Notes on a nanobody against phosphoribosylanthranilate isomerase

Target, phosphoribosylanthranilate isomerase from Bacilli (possibly one domain of it): MLVKICGLMEPEDVRAAVAAKADYLGFVFAPSKRQVTLQHARQLAKLIPSEIKKVGVFVDAPLTEVLQLIKSVPLDLVQCHGNETNAYLNQIPIPVIKAFSMTNEFDSNSLTNCSATYLLIDKGSGGTGETFHWDDVTIPRHEQKRLFLAGGLTTEILQSANQYFHPFAVDVSSGVETNGKKDPQKIKAFIKKAKEVAINELSSSE
Starting binder, a nanobody (VHH) of 114 residues: QVQLQESGGGLVQAGGSLRLSCAASGSTSNIKNMGWYRQAPGKQREFVAISFSRATDYAGSVKGRFTISRDNAKNTVYLQMNSLEPEDTAVYYCNVVVGETDYWGQGTQVTVSA

Modelled complex:
């Protein structure tokens, strides 16, 4: 599986993800404990080789802000994690990941109607107490081929997650943290495991 | 049932170009996404390019050098590969999804000499 490490803030953690050959590195520009500024993201981006893609994460941001950050960091992808419409997404000139929260009210037609290049499915808000049950969701195979699976992923559940969703990529943030900070050893272990699970997926598709 | 046939592989010197073709036949209605993957000797099959609806994307290692395109009248997808490097040496596979089933081509060998 391809691997995204999200919410990076420190050079040490970026270096760990690069050395372990992550495919995507995520920087959060929306308000959160993981938020980075343009200048901070530019400094971190200097550590990232061109074959690893830089993802900017936004929540309902003004389009002009997104366009500036695409050029200035620079970004390779934009992740829209709010209520952004197809009309908004279509104005972004690089590939887009559109995030959806998994709740009991989740409608797979929302995935099919989305014009983004990639879809991301998140566990949903922990603040509501809702739990994402994999059994309650069916994702069509053609959507799985463009799916970033997120939401509480850890190294221990990657095998099951892949068998259930067959995602294009897995996305992790808190699952590679210790005491709220990214942990370079967990980053390395997660990436290694995700790459090993990809071997099993190739065997099963033959 | 869908059958995929890749062609256009071969031997090329570094800096050269190749164009791969993948012709789809059989029950080809409702193909929504097509992709190119590759497998080097002793390595796992890796993503190269995806075409979904009107959107395309590429692996970071091939971005700016490879272009995926489509001819709907011929049910054919192409991969234009420019500025080829020895690291691009692999068997290249076309992939489509119809219903719940992945369909793969037989693969076409691309060999880039130094």
């Amino acid at each position: 599986m391809l691997v995204k490490i999200c919410g990076l803030m420190e050079p040490e953690d970026v270096r760990a993800a690069v050395a372990a050959k992550a495919d995507y590195l995520g920087f959060v520009f929306a308000p959160s404990k993981r938020q980075v500024t343009l200048q901070h993201a530019r400094q971190l981006a200097k550590l990232i080789p061109s074959e690893i893609k830089k993802v900017g994460v936004f929540v309902d941001a003004p389009l002009t802000e997104v366009l500036q950050l695409i050029k200035s960091v620079p970004l390779d992808l934009v992740q829209c994690h709010g209520n952004e419409t197809n009309a908004y997404l279509n104005q972004i000139p690089i590939p887009v990941i559109k995030a959806f929260s998994m709740t009991n009210e989740f409608d797979s037609n929302s995935l099919t109607n989305c014009s983004a290049t990639y879809l991301l499915i998140d566990k949903g808000s922990g603040g509501t107490g809702e739990t994402f049950h994999w059994d309650d969701v069916t994702i069509p195979r053609h959507e799985q081929k463009r799916l970033f699976l997120a939401g509480g992923l850890t190294t221990e559940i990657l095998q099951s997650a892949n068998q259930y969703f067959h995602p294009f990529a897995v996305d992790v943030s808190s699952g590679v943290e210790t005491n709220g900070k990214k942990d370079p050893q967990k980053i390395k272990a997660f990436i290694k495991k995700a790459k090993e699970v990809a071997i099993n997926e190739l065997s099963s598709s033959e | 049932q869908v059958q995929l046939q890749e062609s256009g592989g071969g031997l090329v010197q570094a800096g050269g170009s190749l164009r791969l073709s993948c012709a789809a036949s059989g029950s080809t209605s409702n193909i929504k996404n097509m992709g190119w993957y590759r497998q080097a000797p002793g390595k796992q099959r890796e993503f190269v390019a995806i075409s979904f609806s009107r959107a395309t994307d590429y692996a970071g290692s091939v971005k700016g050098r490879f272009t995926i395109s489509r001819d709907n009248a011929k049910n054919t997808v192409y991969l234009q590969m420019n500025s080829l490097e020895p690291e691009d040496t692999a068997v290249y596979y076309c992939n489509v999804v119809v219903g719940e089933t992945d369909y793969w081509g037989q693969g076409t060998q691309v060999t880039v000499s130094a």

The target is an enzyme of tryptophan biosynthesis. Structures and binding outcomes alike are computed here, not measured; they are plausible, but remain predictions. Residues are numbered sequentially along each chain, not by an antibody scheme.

The site on the target is rich in positive charge. Lys53 and Lys54 lie on a strand, while Arg141, His142, Lys145 and Arg146 line a helix. Between them are less polar surfaces, including Pro95, Thr117 and Tyr118. In the starting model, binder Asp57 (CDR2) formed a salt bridge with target Lys53, hydrogen-bonded to Tyr118, and packed against Pro95 and Tyr118. In CDR3, binder Asp102 formed salt bridges with target Arg141 and Lys145, Asn95 hydrogen-bonded to Lys145, and Val97 packed along the same helix. Binder Lys63, in the framework, paired with target Asp76.

Each variant below was built on the current lead, which at first was the starting binder.

1. The first variant was I50K + N95G, in CDR2 and CDR3. The prediction for I50K + N95G listed its effect on binding as strongly unfavorable, so the starting binder remained the current lead. Binder Ile50 had made only light contact with target Tyr118, Lys145 and Arg146, and Asn95 had hydrogen-bonded to Lys145. The model found no dependable placement for the variant, so its new contacts cannot be read. One likely factor is that Lys50 brought positive charge towards a positive surface, but the two substitutions were not separated.

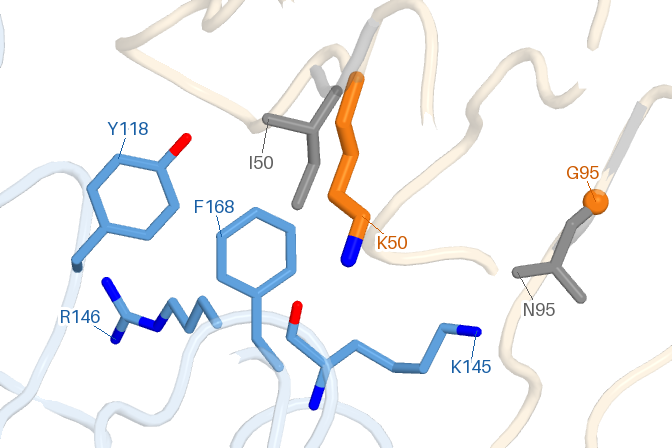
Close-up of I50K + N95G laid onto the earlier design's pose, with the old side chains gray, the new ones orange and target residues Tyr118, Lys145, Arg146 and Phe168 blue. Dashes in these pictures mark polar contacts in a single prediction; a bond that most other predictions lack is treated as absent in the text.

2. The next variant was N33I + E100D, in CDR1 and CDR3. In the N33I + E100D variant, recognition of the target was predicted to be better, and it became the current lead. Binder Asn33 had hydrogen-bonded to the backbone of target His142; Ile33 gave that up but packed on both His142 and Arg146. Glu100 had only grazed Pro140 and Arg141, whereas Asp100 packed on both and hydrogen-bonded to the backbone of Arg141. Perhaps the shorter acid fitted this spot better, though the gain belongs to the pair.

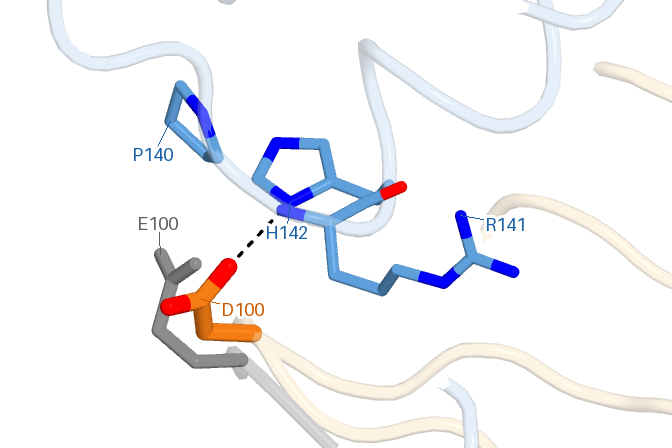
Close-up of E100D, with the old binder laid onto the new pose, showing target residues Pro140, Arg141 and His142.

3. N95D, a single substitution in CDR3, followed. The N95D variant's grip on the target was predicted to be tighter than before, and it became the current lead. Binder Asn95 had reached target Lys145 through a hydrogen bond; Asp95 met the same lysine through a salt bridge. The side chains are nearly equal in size, so the added negative charge is the probable reason for the gain.

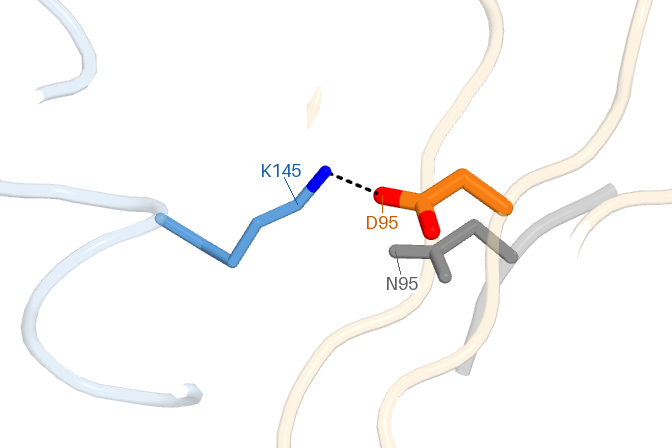
Close-up of N95D, showing target residue Lys145.

4. R54S + D57H changed two CDR2 positions. For the binder in complex with the target, the R54S + D57H variant was predicted to be a strongly affinity-reducing change, and the lead was kept. Binder Arg54 had only skimmed target Asn90, while Asp57 held Lys53 and Tyr118. No trustworthy pose emerged for the variant. Histidine cannot supply aspartate's negative charge opposite Lys53, which may explain much of the loss, but this pair alone could not exclude a part for R54S.

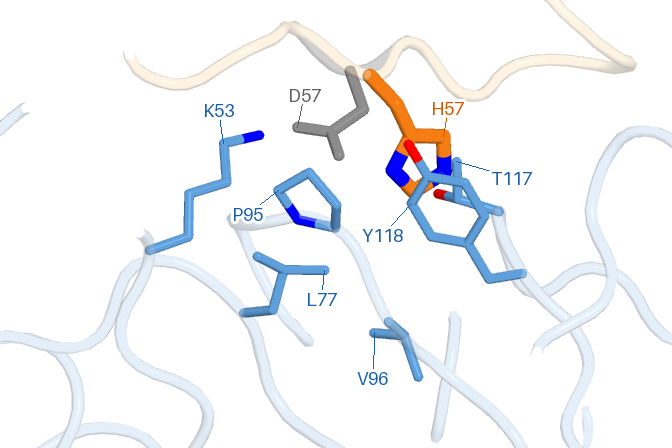
Close-up of D57H laid onto the earlier design's pose, showing target residues Lys53, Leu77, Pro95, Val96, Thr117 and Tyr118.

5. D57Y + G99R paired a CDR2 substitution with one in CDR3. The prediction listed the effect of D57Y + G99R on binding as strongly unfavorable, and the current lead stood. Binder Asp57 again had the most to lose: its salt bridge with target Lys53 and its contacts with Pro95 and Tyr118. Gly99 had touched His142 only lightly. The variant could not be placed with confidence. Tyrosine is aromatic but uncharged, so it probably could not replace the pairing with Lys53; what G99R added is unknown.

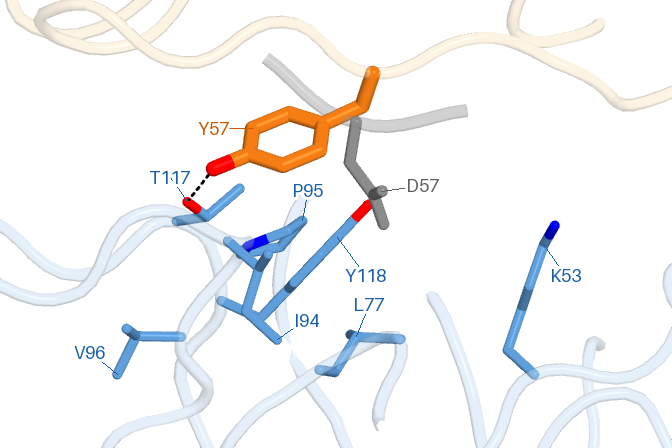
Close-up of D57Y, showing target residues Lys53, Leu77, Ile94, Pro95, Val96, Thr117 and Tyr118.

6. D57Q + A59S was a further CDR2 pair. In the D57Q + A59S variant, recognition of the target was predicted to be much poorer, and the lead did not change. Glutamine is polar and can hydrogen-bond, but it is neutral, so the salt bridge from binder Asp57 to target Lys53 had no equivalent. That is a reasonable inference rather than an observation, because the modelled pose was again unreliable. Ala59 had made only slight contact with Lys53, and the effect of A59S was not isolated.

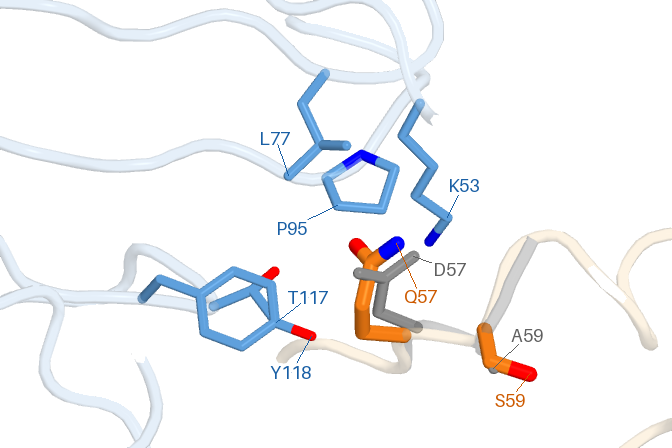
Close-up of D57Q + A59S laid onto the earlier design's pose, showing target residues Lys53, Leu77, Pro95, Thr117 and Tyr118.

7. A55I + V97L enlarged one side chain in CDR2 and one in CDR3. The A55I + V97L variant's grip on the target was predicted to be looser than before, and the lead was retained. Binder Ala55 had packed on target Thr117; Ile55 packed on Ile94 and Pro95 instead. Val97 had covered Arg141, His142 and Lys145, but Leu97 kept only His142. Phe52 gained packing on Ser115, Ala116 and Thr117, while Lys32 and Ile33 lost His142 and Phe47 lost Leu2. The extra bulk may have disturbed a close fit.

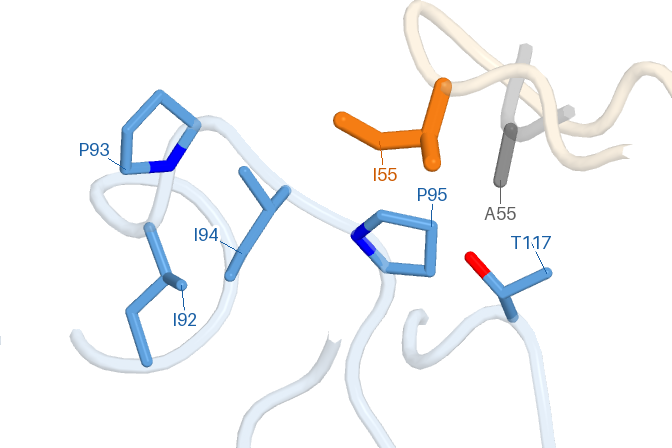
Close-up of A55I, showing target residues Ile92, Pro93, Ile94, Pro95 and Thr117.

8. T56V + D57E substituted neighbors in CDR2. For the binder in complex with the target, the T56V + D57E variant was predicted to be a strongly affinity-reducing change, and the lead held. Glutamate kept the negative charge of binder Asp57, yet the salt bridge with target Lys53 disappeared. Glu57 instead hydrogen-bonded to Tyr24 and Tyr118 and packed on Tyr118 and Phe168. The whole pose shifted, and Lys32 and Ile33 came away from His142. Glutamate's greater length may be the problem, though T56V, which left Val56 without lasting contact, was changed too.

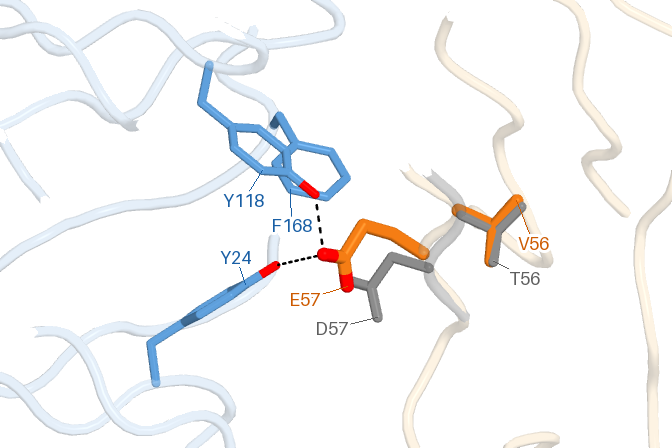
Close-up of T56V + D57E, with the old binder laid onto the new pose, showing target residues Tyr24, Tyr118 and Phe168.

9. Y58W + D102L joined a CDR2 substitution to one in CDR3. The prediction listed the effect of Y58W + D102L on binding as strongly unfavorable, and the lead was unchanged. At position 58, the binder's backbone hydrogen bond to target Lys53 survived. At 102, leucine still packed on Lys145 but lost both salt bridges, with Arg141 and Lys145. Tyr37 gained a hydrogen bond to Lys145, yet Lys32 and Ile33 lost His142. An uncharged side chain facing two positive residues is the likelier weakness, though the pair was tested together.

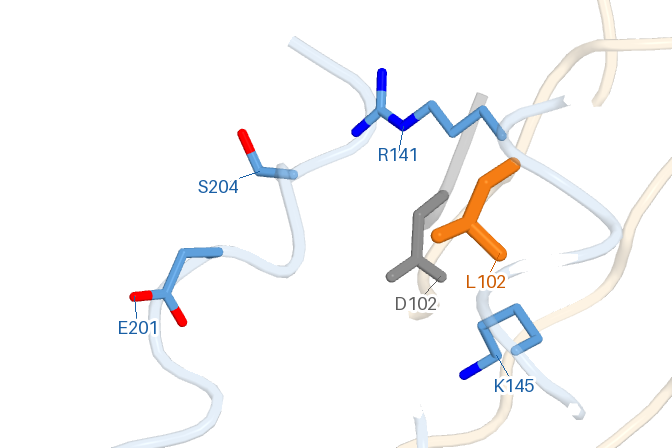
Close-up of D102L, showing target residues Arg141, Lys145, Glu201 and Ser204.

10. D102P, a single substitution, returned to that CDR3 position. In the D102P variant, recognition of the target was predicted to be poorer, and the lead stayed in place. Binder Pro102 still packed on target Arg141 and Lys145, but its salt bridges to them were gone. Asp100 also lost its packing on Pro140 and its hydrogen bond to the backbone of Arg141. Lost charge pairing is the simplest reading, since packing at position 102 itself persisted.

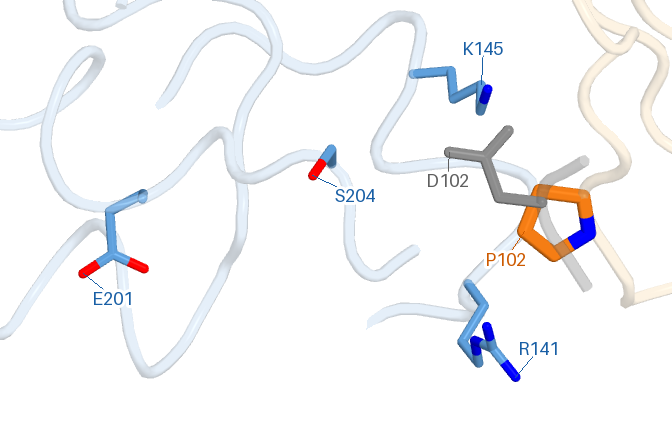
Close-up of D102P, showing target residues Arg141, Lys145, Glu201 and Ser204.

11. I33T + V97I affected CDR1 and CDR3. The I33T + V97I variant's grip on the target was predicted to be much looser than before, and the lead was not replaced. Binder Ile33 had packed on target His142 and Arg146; Thr33 kept no lasting contact. Ile97 held His142 and Lys145 but lost Arg141. Threonine is smaller and more polar than isoleucine, which may explain the lost packing, although the share owed to each substitution is unresolved.

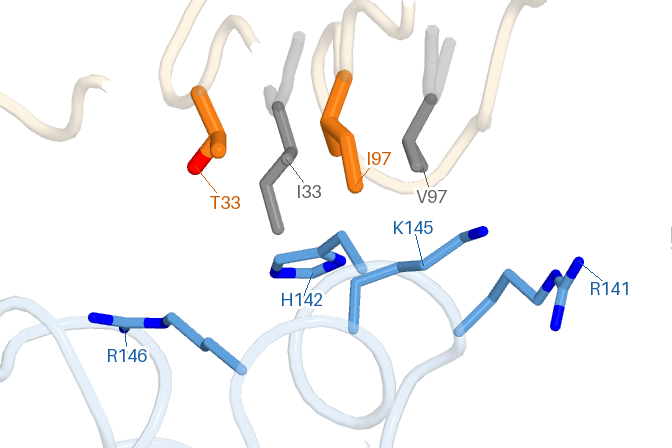
Close-up of I33T + V97I, showing target residues Arg141, His142, Lys145 and Arg146.

12. D57H was then tried alone. For the binder in complex with the target, the D57H variant was predicted to be a strongly affinity-reducing change, and the lead remained. No reliable pose was found, so the replacement's contacts are unknown. The result does show that this histidine substitution was enough for a large predicted loss without R54S. Losing the negative charge opposite target Lys53 remains the likely cause.

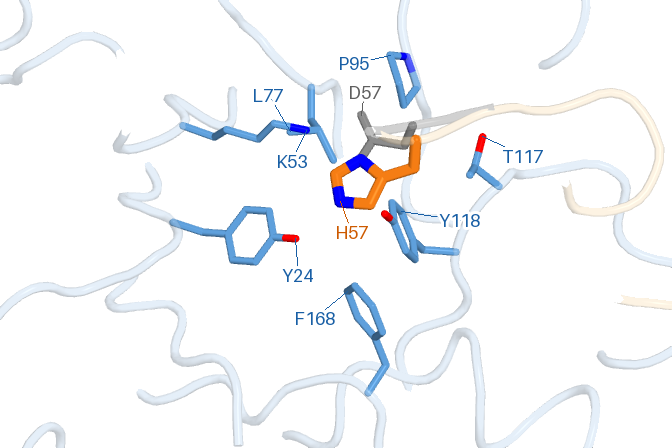
Close-up of D57H laid onto the earlier design's pose, showing target residues Tyr24, Lys53, Leu77, Pro95, Thr117, Tyr118 and Phe168.

13. R54V + Y58S trimmed two larger CDR2 side chains. The prediction listed the effect of R54V + Y58S on binding as favorable, and this variant became the current lead. Binder Arg54 had hardly met target Asn90, and Val54 made no lasting contact. Ser58 preserved the backbone hydrogen bond to Lys53, which never depended on tyrosine's side chain. Lys63 gained packing on Ser50 and a hydrogen bond to its backbone, despite lying near the like-charged Lys54. These contacts only partly explain the improvement, and neither substitution can claim it alone.

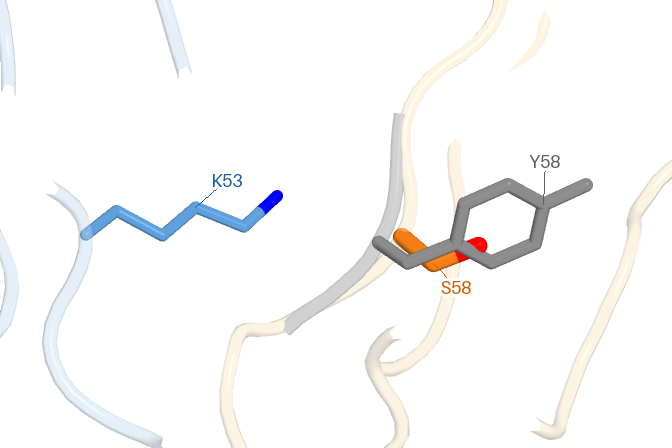
Close-up of Y58S, showing target residue Lys53.

14. D95N + D102E altered two acidic CDR3 positions. In the D95N + D102E variant, recognition of the target was predicted to be intact, about the same as before, so the lead was kept. Binder Asn95 exchanged the salt bridge with target Lys145 for a hydrogen bond. Glu102 retained salt bridges with Arg141 and Lys145, and packed on both. Tyr37 also gained a hydrogen bond to Lys145. Small losses and gains may have balanced, but the pair does not show how each substitution would fare alone.

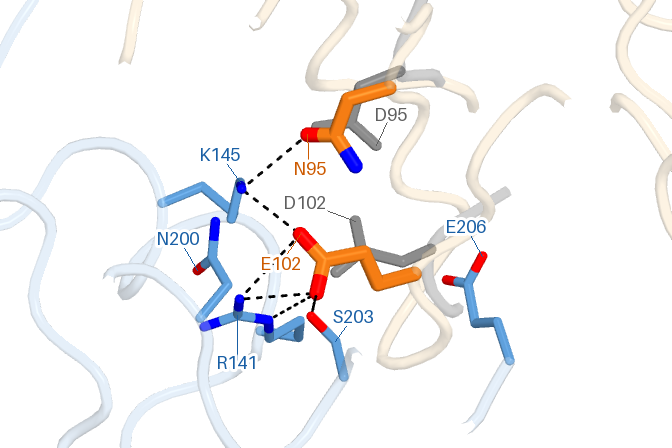
Close-up of D95N + D102E, showing target residues Arg141, Lys145, Asn200, Ser203 and Glu206.

15. D95G, a single substitution, removed the side chain at that CDR3 position. The D95G variant's grip on the target was predicted to be looser than before, and the lead stood. Binder Asp95 had formed a salt bridge with target Lys145; Gly95 made no lasting contact. Nearby, Gly99 lost its backbone hydrogen bond to His142, and Asp100 lost its packing on Pro140. With no side chain, glycine had nothing to offer Lys145, the probable source of the loss.

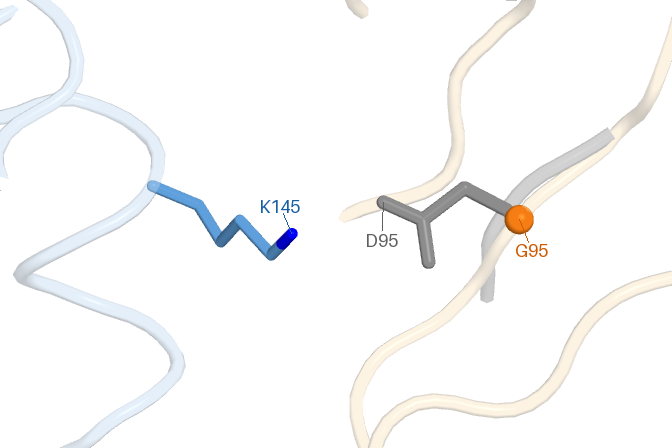
Close-up of D95G, showing target residue Lys145.

16. F52Q + D95W combined CDR2 and CDR3 substitutions. For the binder in complex with the target, the F52Q + D95W variant was predicted to be a strongly affinity-reducing change, and the lead was retained. Binder Gln52 replaced packing on target Arg146 with hydrogen bonds to Arg146 and the backbone of Ala116. Trp95 packed on Lys145 but lost the salt bridge. The pose shifted: Lys32 gained a salt bridge with Glu143, while Ile33 lost His142 and Phe47 lost Leu2. The new polar contacts apparently did not compensate, but the blame cannot be divided.

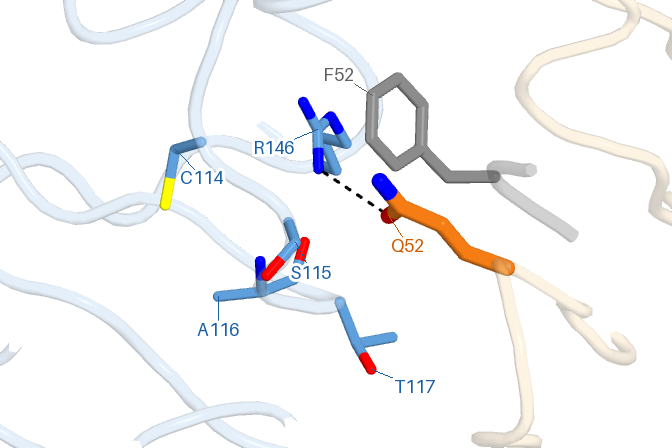
Close-up of F52Q, showing target residues Cys114, Ser115, Ala116, Thr117 and Arg146.

The best design overall was therefore the variant from paragraph 13, which carried N33I, R54V, Y58S, N95D and E100D relative to the start. Its predicted binding was far better than the starting binder's, and its interface was modelled with confidence.

Final binder: QVQLQESGGGLVQAGGSLRLSCAASGSTSNIKIMGWYRQAPGKQREFVAISFSVATDSAGSVKGRFTISRDNAKNTVYLQMNSLEPEDTAVYYCDVVVGDTDYWGQGTQVTVSA

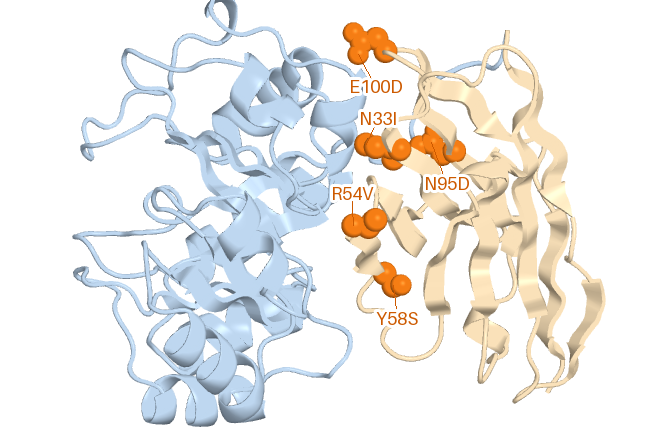
The whole final complex, with the target pale blue, the binder pale orange and the side chains that differ from the start shown as orange spheres.

What this target wants from a binder, as far as the predictions go, is negative charge placed precisely against its positive surface. Binder position 57 was the least tolerant. The predictions favor aspartate there, facing target Lys53 and Tyr118: histidine failed alone, and tyrosine, glutamine and glutamate failed in pairs. The glutamate result suggests that charge without the right length may not be enough, though T56V clouds that lesson.

In CDR3, the predictions favor an acid at position 95 for target Lys145. Aspartate improved on asparagine, and glycine was worse. Asparagine was tolerated alongside D102E, so the preference is not absolute. Position 102 also favors an acid, to pair with Arg141 and Lys145. Proline lost ground alone and leucine did so in a pair, while glutamate held up alongside D95N. Aspartate at 100 looks useful near Pro140 and Arg141, but it was tested only together with N33I.

Around these charges, the predictions favor modest, nonpolar side chains: isoleucine at 33 and valine at 97, against His142 and its neighbors, and alanine at 55, near Thr117. Phenylalanine at 52, by Arg146, also seems worth keeping. All four preferences rest on paired substitutions. At 54 and 58, smaller side chains were accepted together, and the backbone at 58 still reached Lys53.

What to avoid, then, is neutralizing the acids at 57 and 102, leaving position 95 without a side chain, and adding bulk at 55 or 97 without checking the neighboring contacts. Extra positive charge near the target's lysines and arginines also looks risky, though I50K and G99R were never tested alone.